A helical surface crowded with charged side chains is an awkward thing to grip: a binder has to pair those charges while finding nonpolar footholds between them. The site on glutamyl-tRNA amidotransferase from Succinivibrionaceae posed this problem to an 87-residue minibinder, which faced it with a set of beta strands. Nothing was measured in the laboratory, and all structures and outcomes here were computed.

Target sequence: MSLREDLNVRIKESMLAKNKERTSALRLLLSEIKKVEVDQRITLDDSQIIAIVTKMVKQREESAAQYEAAGREELAQGEKFEISVLQEFLPAQMSEAEVDELIAKALSETGASGMKDMSKVMSFVKPLATGRTDMGSLSKKIKDALNK

Starting binder: MTLEEILRAKRIAESLFRNADFSKYRAIEVEGFRVYILRDDDELAVEVVAKNGDWVLFVLEEDGTLAITVRNPEYPGFFEIPFDPNR

Modelled complex:
Amino acid sequence: MSLREDLNVRIKESMLAKNKERTSALRLLLSEIKKVEVDQRITLDDSQIIAIVTKMVKQREESAAQYEAAGREELAQGEKFEISVLQEFLPAQMSEAEVDELIAKALSETGASGMKDMSKVMSFVKPLATGRTDMGSLSKKIKDALNK
Amino acid sequence: MTLEEILRAKRIAESLFRNADFSKYRAIEVEGFRVYILRDDDELAVEVVAKNGDWVLFVLEEDGTLAITVRNPEYPGFFEIPFDPNR
């Protein structure tokens, strides 16, 4: 099921549950997808939808900070609620601790001891980390670990 | 968007729901707004975007309810009102 199909299903479920706030947040995402498709004369795939979701989350984080700075906490909480709904469409992001644990596991499982093993370690971590952390930062951490 | 602009956007959206072809989604310019005519399955939607990037989303639900989401610092919120197809 594509993210677009999943979004449509979740909107209908939210309407049947009479969850007005959730329905509104989901409709905002669908509207943004369709606006980009109209403006760019394309049909978006899942990776492009994830990029939109990421952008929308950043925008709402900025709005929430602005509302907090202005003393408008209820509006800030509204932004945070929308963020939580949007995050349902993103893969789970890895914490620094989770990244460090993955690297340690990869080094152990591959038996890696130096830079000659870099390719082997990357092959282990890629399927677990792609889309969940910055792969450049992950690669650097692995290189640093292998050079010790 | 000011309240005046939101009320103008509402009038535009209601006119489009009564008169426009929703067979395919598109963008048009109306009264200084960029207006998106959006269709998804059973629901008709109009989004009205002001020059400063503020916007309001109108969704006409199957039961005749007009769901309105306002996205701007002055009047953020979600509202539902009846839609009169003959006005």

Each mutant was made from the best design so far, initially the starting binder, and compared with it. All mutations were in the binder.

The L57K mutant was a poorer predicted binder. Leu57, on strand 4, had rested against the target's Arg27 and Ser31. Lysine still touched Ser31 and hydrogen-bonded to the Arg27 backbone, but it probably fitted less well than leucine, bringing a positive charge beside an arginine.

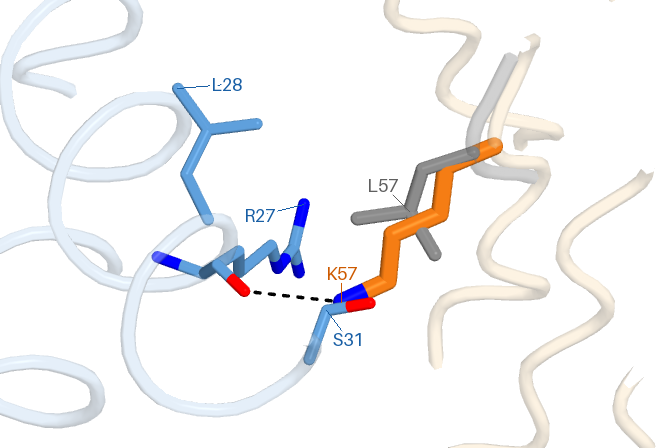
L57K near target Arg27, Leu28 and Ser31, with the old side chain in gray, the new one in orange and the target's residues in blue. Here and below, any dashes link polar atoms that lie close in one sampled model; a bond that most other predictions lack is treated as absent in the text.

Y36Q was predicted to be very harmful. On strand 2, Tyr36 had covered the target's Lys35, Val38 and Asp39 and hydrogen-bonded to Asp39. With glutamine, the complex could not be modelled reliably. Glutamine can also form hydrogen bonds, so the broad ring was probably what it failed to replace.

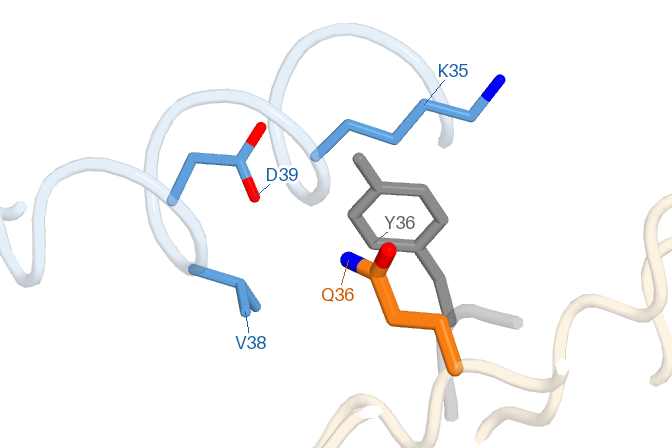
Y36Q beside target Lys35, Val38 and Asp39.

The calculation disfavored L57M with R71Y. Arg71, on strand 5, had formed salt bridges to target Glu79 and Glu82, which tyrosine cannot make, while methionine altered the side chain facing target Arg27 and Ser31. The mutant's placement was uncertain, and neither mutation could be blamed alone.

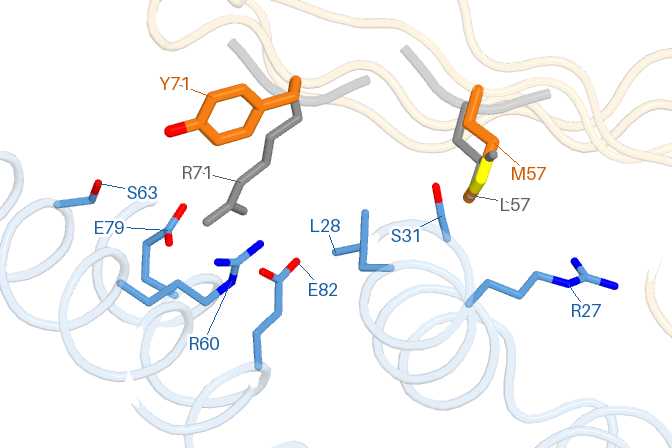
L57M and R71Y among target Arg27, Ser31, Arg60, Glu79 and Glu82.

R71M with E80I was computed to be highly unfavorable. Both mutations removed a paired charge: Arg71 had met the target's glutamates, and Glu80, on strand 6, the target's Lys20. No dependable complex emerged, plausibly because nonpolar side chains offered these charges no partner.

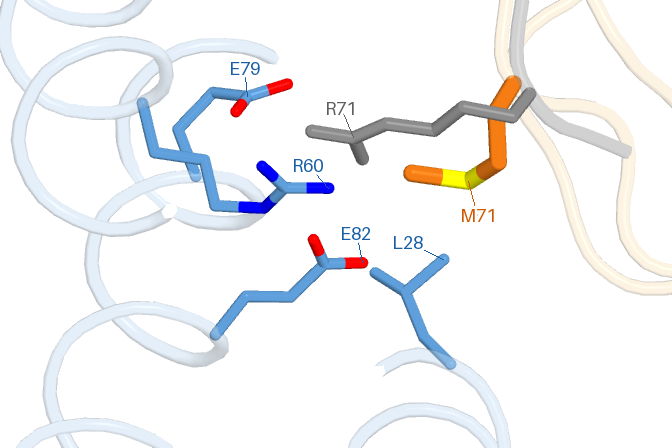
R71M with target Leu28, Arg60, Glu79 and Glu82.

Combining V59I and F78Y gave a poorer predicted binder. Val59, on strand 4, had touched target Arg27, and Phe78, on strand 6, had lain against target Lys20 and Ser24. Each side chain grew only a little, and without a trustworthy model of the complex the loss went unexplained.

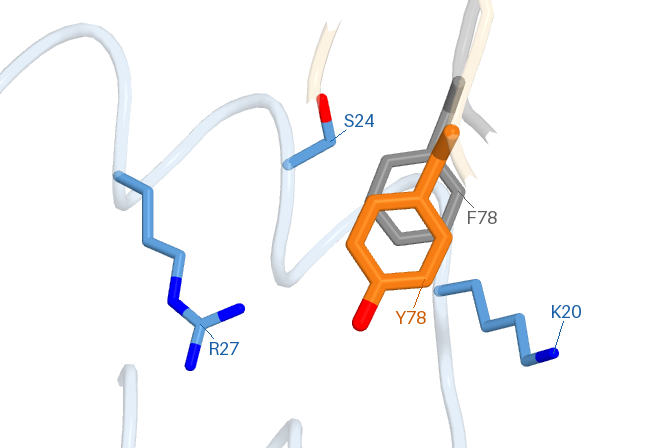
F78Y beside target Lys20, Ser24 and Arg27.

E61K with P76T was strongly disfavored by the calculation. Glu61, on strand 4, had touched target Met15 and formed a salt bridge to Arg27, while the loop residue Pro76 had leaned on target Leu75. The mutant found no clear placement. Repulsion between lysine and Arg27 was a likely cause, although losing the proline may have contributed.

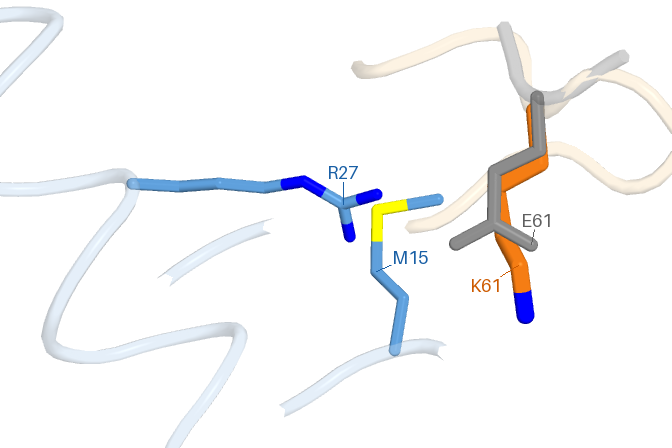
E61K near target Met15 and Arg27.

Y36P made a much poorer predicted binder. Proline removed the ring lying over target Lys35 and Val38 and the hydroxyl bonded to Asp39, and the arrangement of the complex became doubtful. Lacking a backbone NH, proline also suits strands badly. Together with Y36Q, this suggested a need for the tyrosine's flat surface.

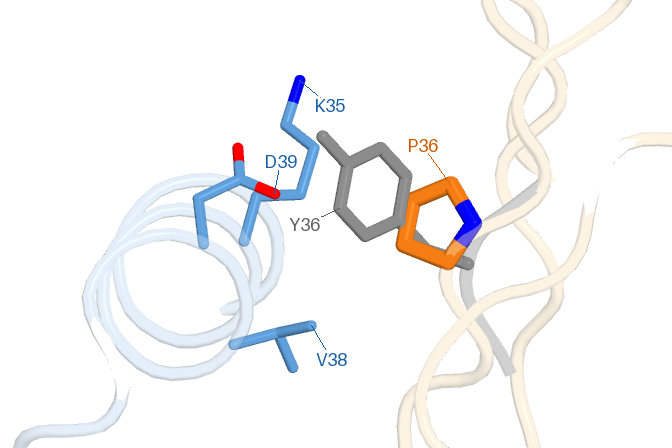
Y36P, laid onto the earlier design's pose, with target Lys35, Val38 and Asp39.

L57Y with V59D was predicted to be harmful. Both original side chains had pressed against target Arg27. An aspartate might seem a natural partner for arginine, but arginine also has a hydrocarbon stem, and aspartate is a poor strand former. The model was too uncertain to separate these effects from the tyrosine's bulk.

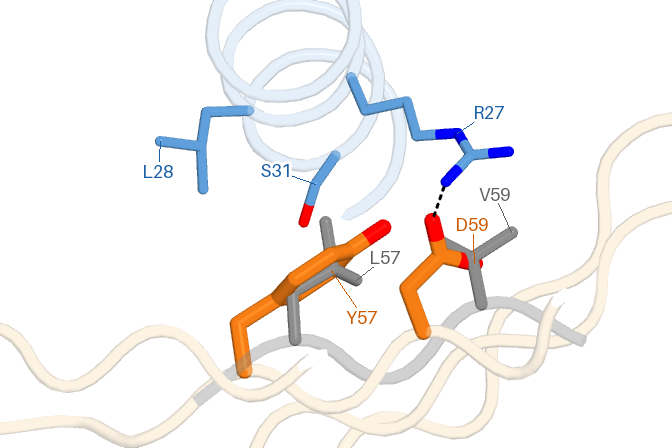
L57Y and V59D facing target Arg27, Leu28 and Ser31.

V59Y with P76I was predicted to be harmless but no improvement, and was not kept. Tyr59 preserved the contact with target Arg27, and Ile76 touched target Glu79 where proline had touched Leu75. Binder Tyr25 slipped off target Val38, and binder Glu61 off target Met15. Position 59 evidently had room for a ring in this pairing.

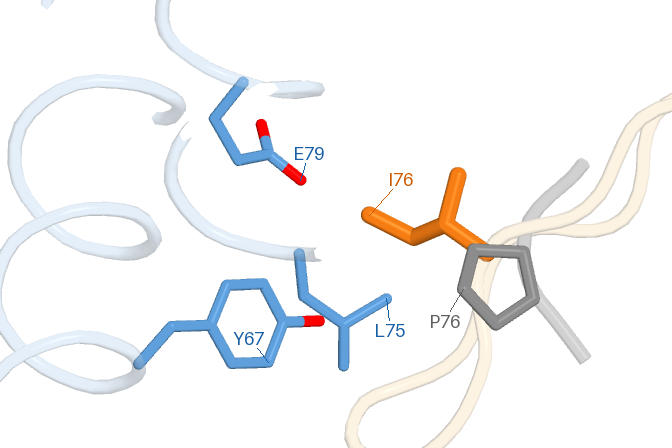
P76I near target Tyr67, Leu75 and Glu79.

E47L with F78Y was computed to be neutral and was also set aside. On strand 3, Leu47 stayed against target Lys35 but gave up the glutamate's salt bridge to it and hydrogen bond to Ser31. Tyr78 kept the contacts with target Lys20 and Ser24. Apparently, not every salt bridge was essential.

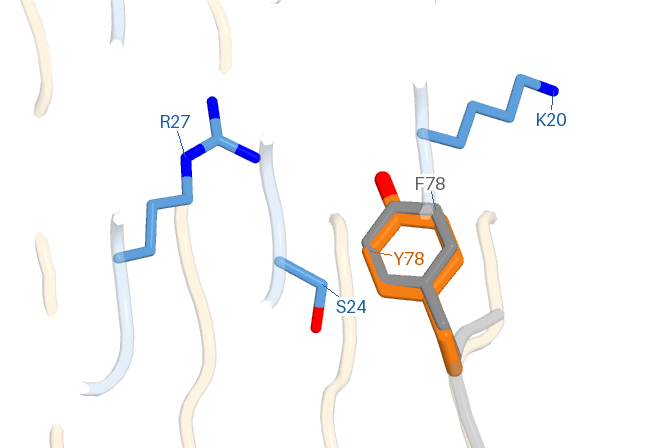
F78Y with target Lys20, Ser24 and Arg27.

On its own, E61D was computed to be unfavorable. Aspartate retained the charge but was a methylene shorter, and the complex was no longer well defined. Glutamate's length probably mattered for reaching target Arg27 and Met15.

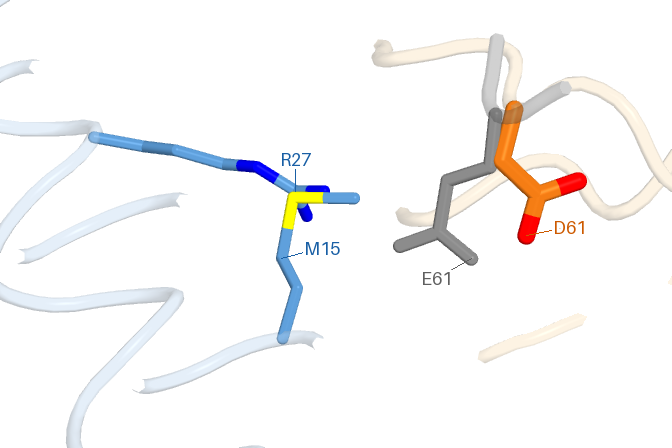
E61D beside target Met15 and Arg27.

The P73F mutant was a better predicted binder. Pro73, in a loop, had only grazed target Tyr67 and Arg72. Phenylalanine settled against target Gln66 and Tyr67, its backbone hydrogen-bonding to Tyr67, and binder Glu74 gained a backbone hydrogen bond to target Arg72. The ring seemed to extend the interface over underused surface, and this became the best design so far.

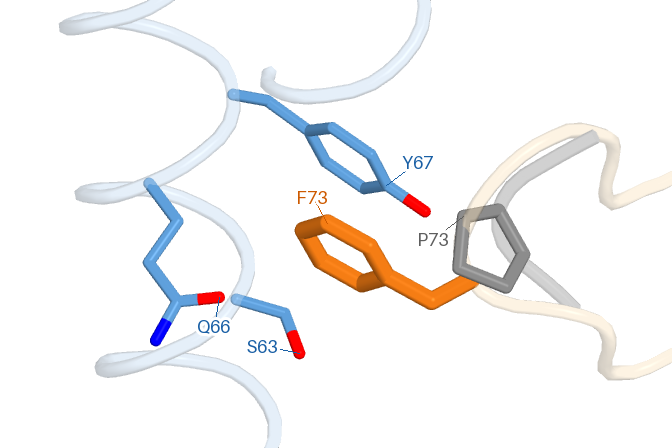
P73F near target Ser63, Gln66 and Tyr67.

The calculation favored D40N with A45M, and both were carried forward. On strand 2, Asn40 touched target Leu30 as aspartate had. On strand 3, methionine reached target Ser31, where alanine had made no lasting contact. Binder Tyr25 also gained a hydrogen bond to target Lys34. Filling a gap was a plausible benefit, though removing the charge could also have helped.

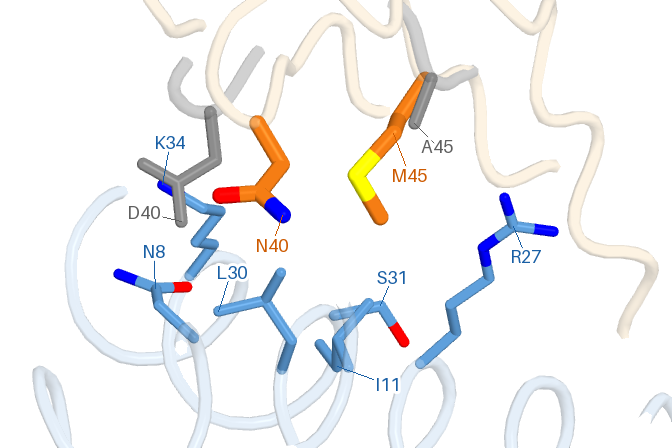
D40N and A45M among target Asn8, Leu30, Ser31 and Lys34.

R26K with R71A was predicted to be severely harmful. Arg26, on strand 1, had merely brushed target Val38, whereas Arg71 had paired with target Glu79 and Glu82. No reliable complex was obtained. The lost salt bridges were the likelier cause, although Arg71 was not changed alone.

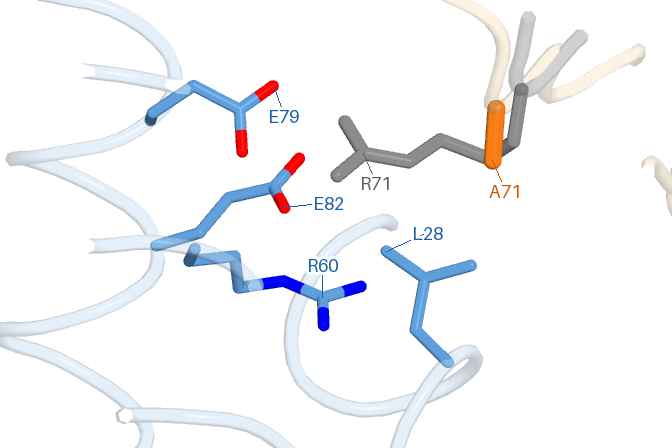
R71A amid target Leu28, Arg60, Glu79 and Glu82.

R26Q with M45S yielded a poorer predicted binder. Position 26 remained at the fringe of target Val38, but serine lost methionine's contact with target Ser31. Binder Tyr25 also stopped packing against target Lys34, while binder Asn40 gained a hydrogen bond to target Asn8. This supported, without proving, the value of a long side chain at position 45.

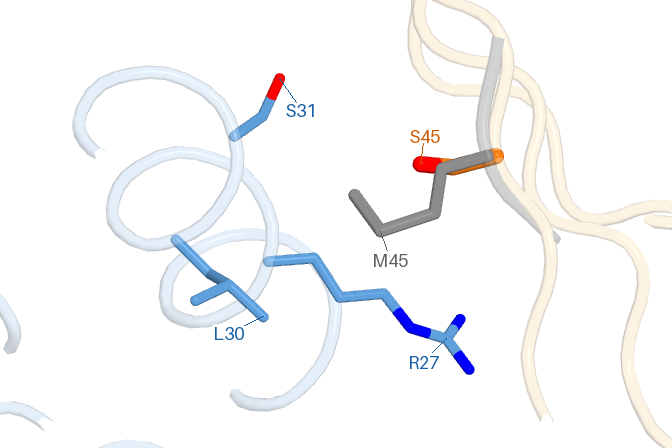
M45S near target Arg27, Leu30 and Ser31.

The calculation heavily disfavored Y25F with F78G. In its loop, Phe25 lost both the hydrogen bond and the packing that tyrosine had made with target Lys34, and Gly78 no longer reached target Lys20 or Ser24. Binder Phe73 and Glu74 lost contacts too, suggesting a disturbance beyond the mutated sites.

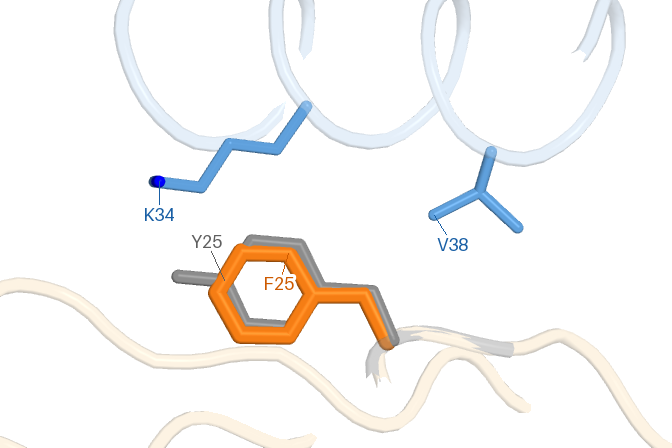
Y25F beside target Lys34 and Val38.

W55F with N72S was predicted to be helpful, and both were kept. On strand 4, the smaller ring still met target Leu28, which binder Leu57 now touched as well. Ser72, like the loop asparagine before it, only skimmed target Tyr67. Closer packing around Leu28 may have outweighed the loss of binder Glu74's hydrogen bond and the approach of binder Glu47 to the like-charged target Glu32.

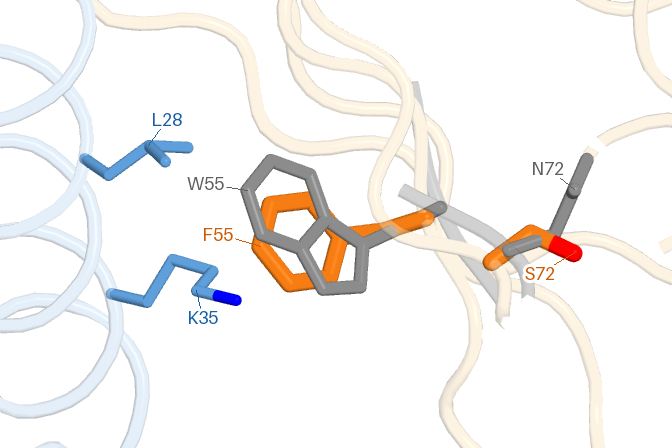
W55F and N72S with target Leu28 and Lys35.

R39F with P76S was computed to be unfavorable. Position 39, on strand 2, kept its hydrogen bond to target Lys34, which used the backbone. Serine largely lost proline's contact with target Leu75, and binder Leu57 left target Leu28. New packing by binder Leu38 and Asn40 apparently did not compensate.

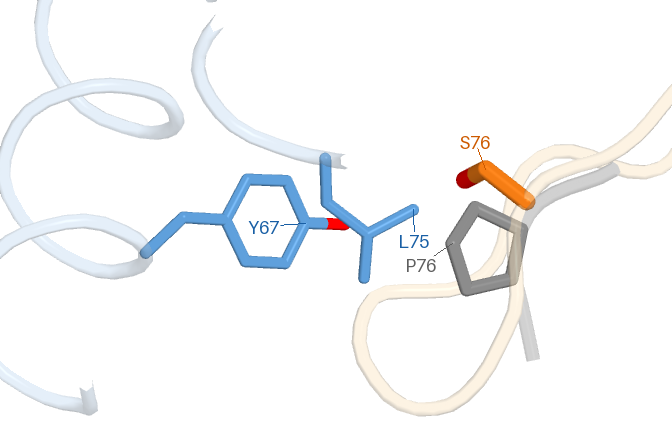
P76S near target Tyr67 and Leu75.

The best design overall carried D40N, A45M, W55F, N72S and P73F. It was a far better predicted binder than the start, with a confidently modelled interface.

Final binder: MTLEEILRAKRIAESLFRNADFSKYRAIEVEGFRVYILRNDDELMVEVVAKNGDFVLFVLEEDGTLAITVRSFEYPGFFEIPFDPNR

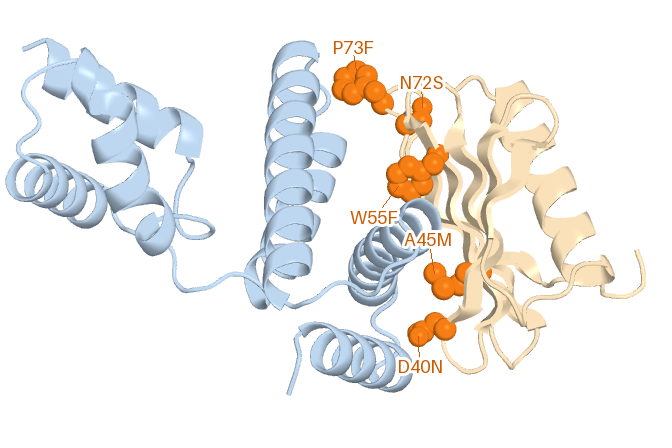
The final complex, with the target in pale blue, the binder in pale orange and side chains that differ from the start as orange spheres.

For this target, the predictions favored broad side chains laid against the helices. The clearest cases were binder Tyr36 over target Lys35, Val38 and Asp39, and binder Phe73 against target Gln66 and Tyr67. Leucine suited position 57, beside target Arg27, Leu28 and Ser31. Paired mutations gave less direct support to Met45 reaching target Ser31, Phe55 on target Leu28, and a ring at position 78 over target Lys20 and Ser24.

The predictions also favored complementary charges with enough reach: binder Glu61 for target Arg27 and, judging from double mutants, binder Arg71 for target Glu79 and Glu82 and binder Glu80 for target Lys20. They argued against placing lysine near target Arg27, shortening Glu61, stripping the ring from position 36, or trading side chains that touched the target for glycine, alanine or serine.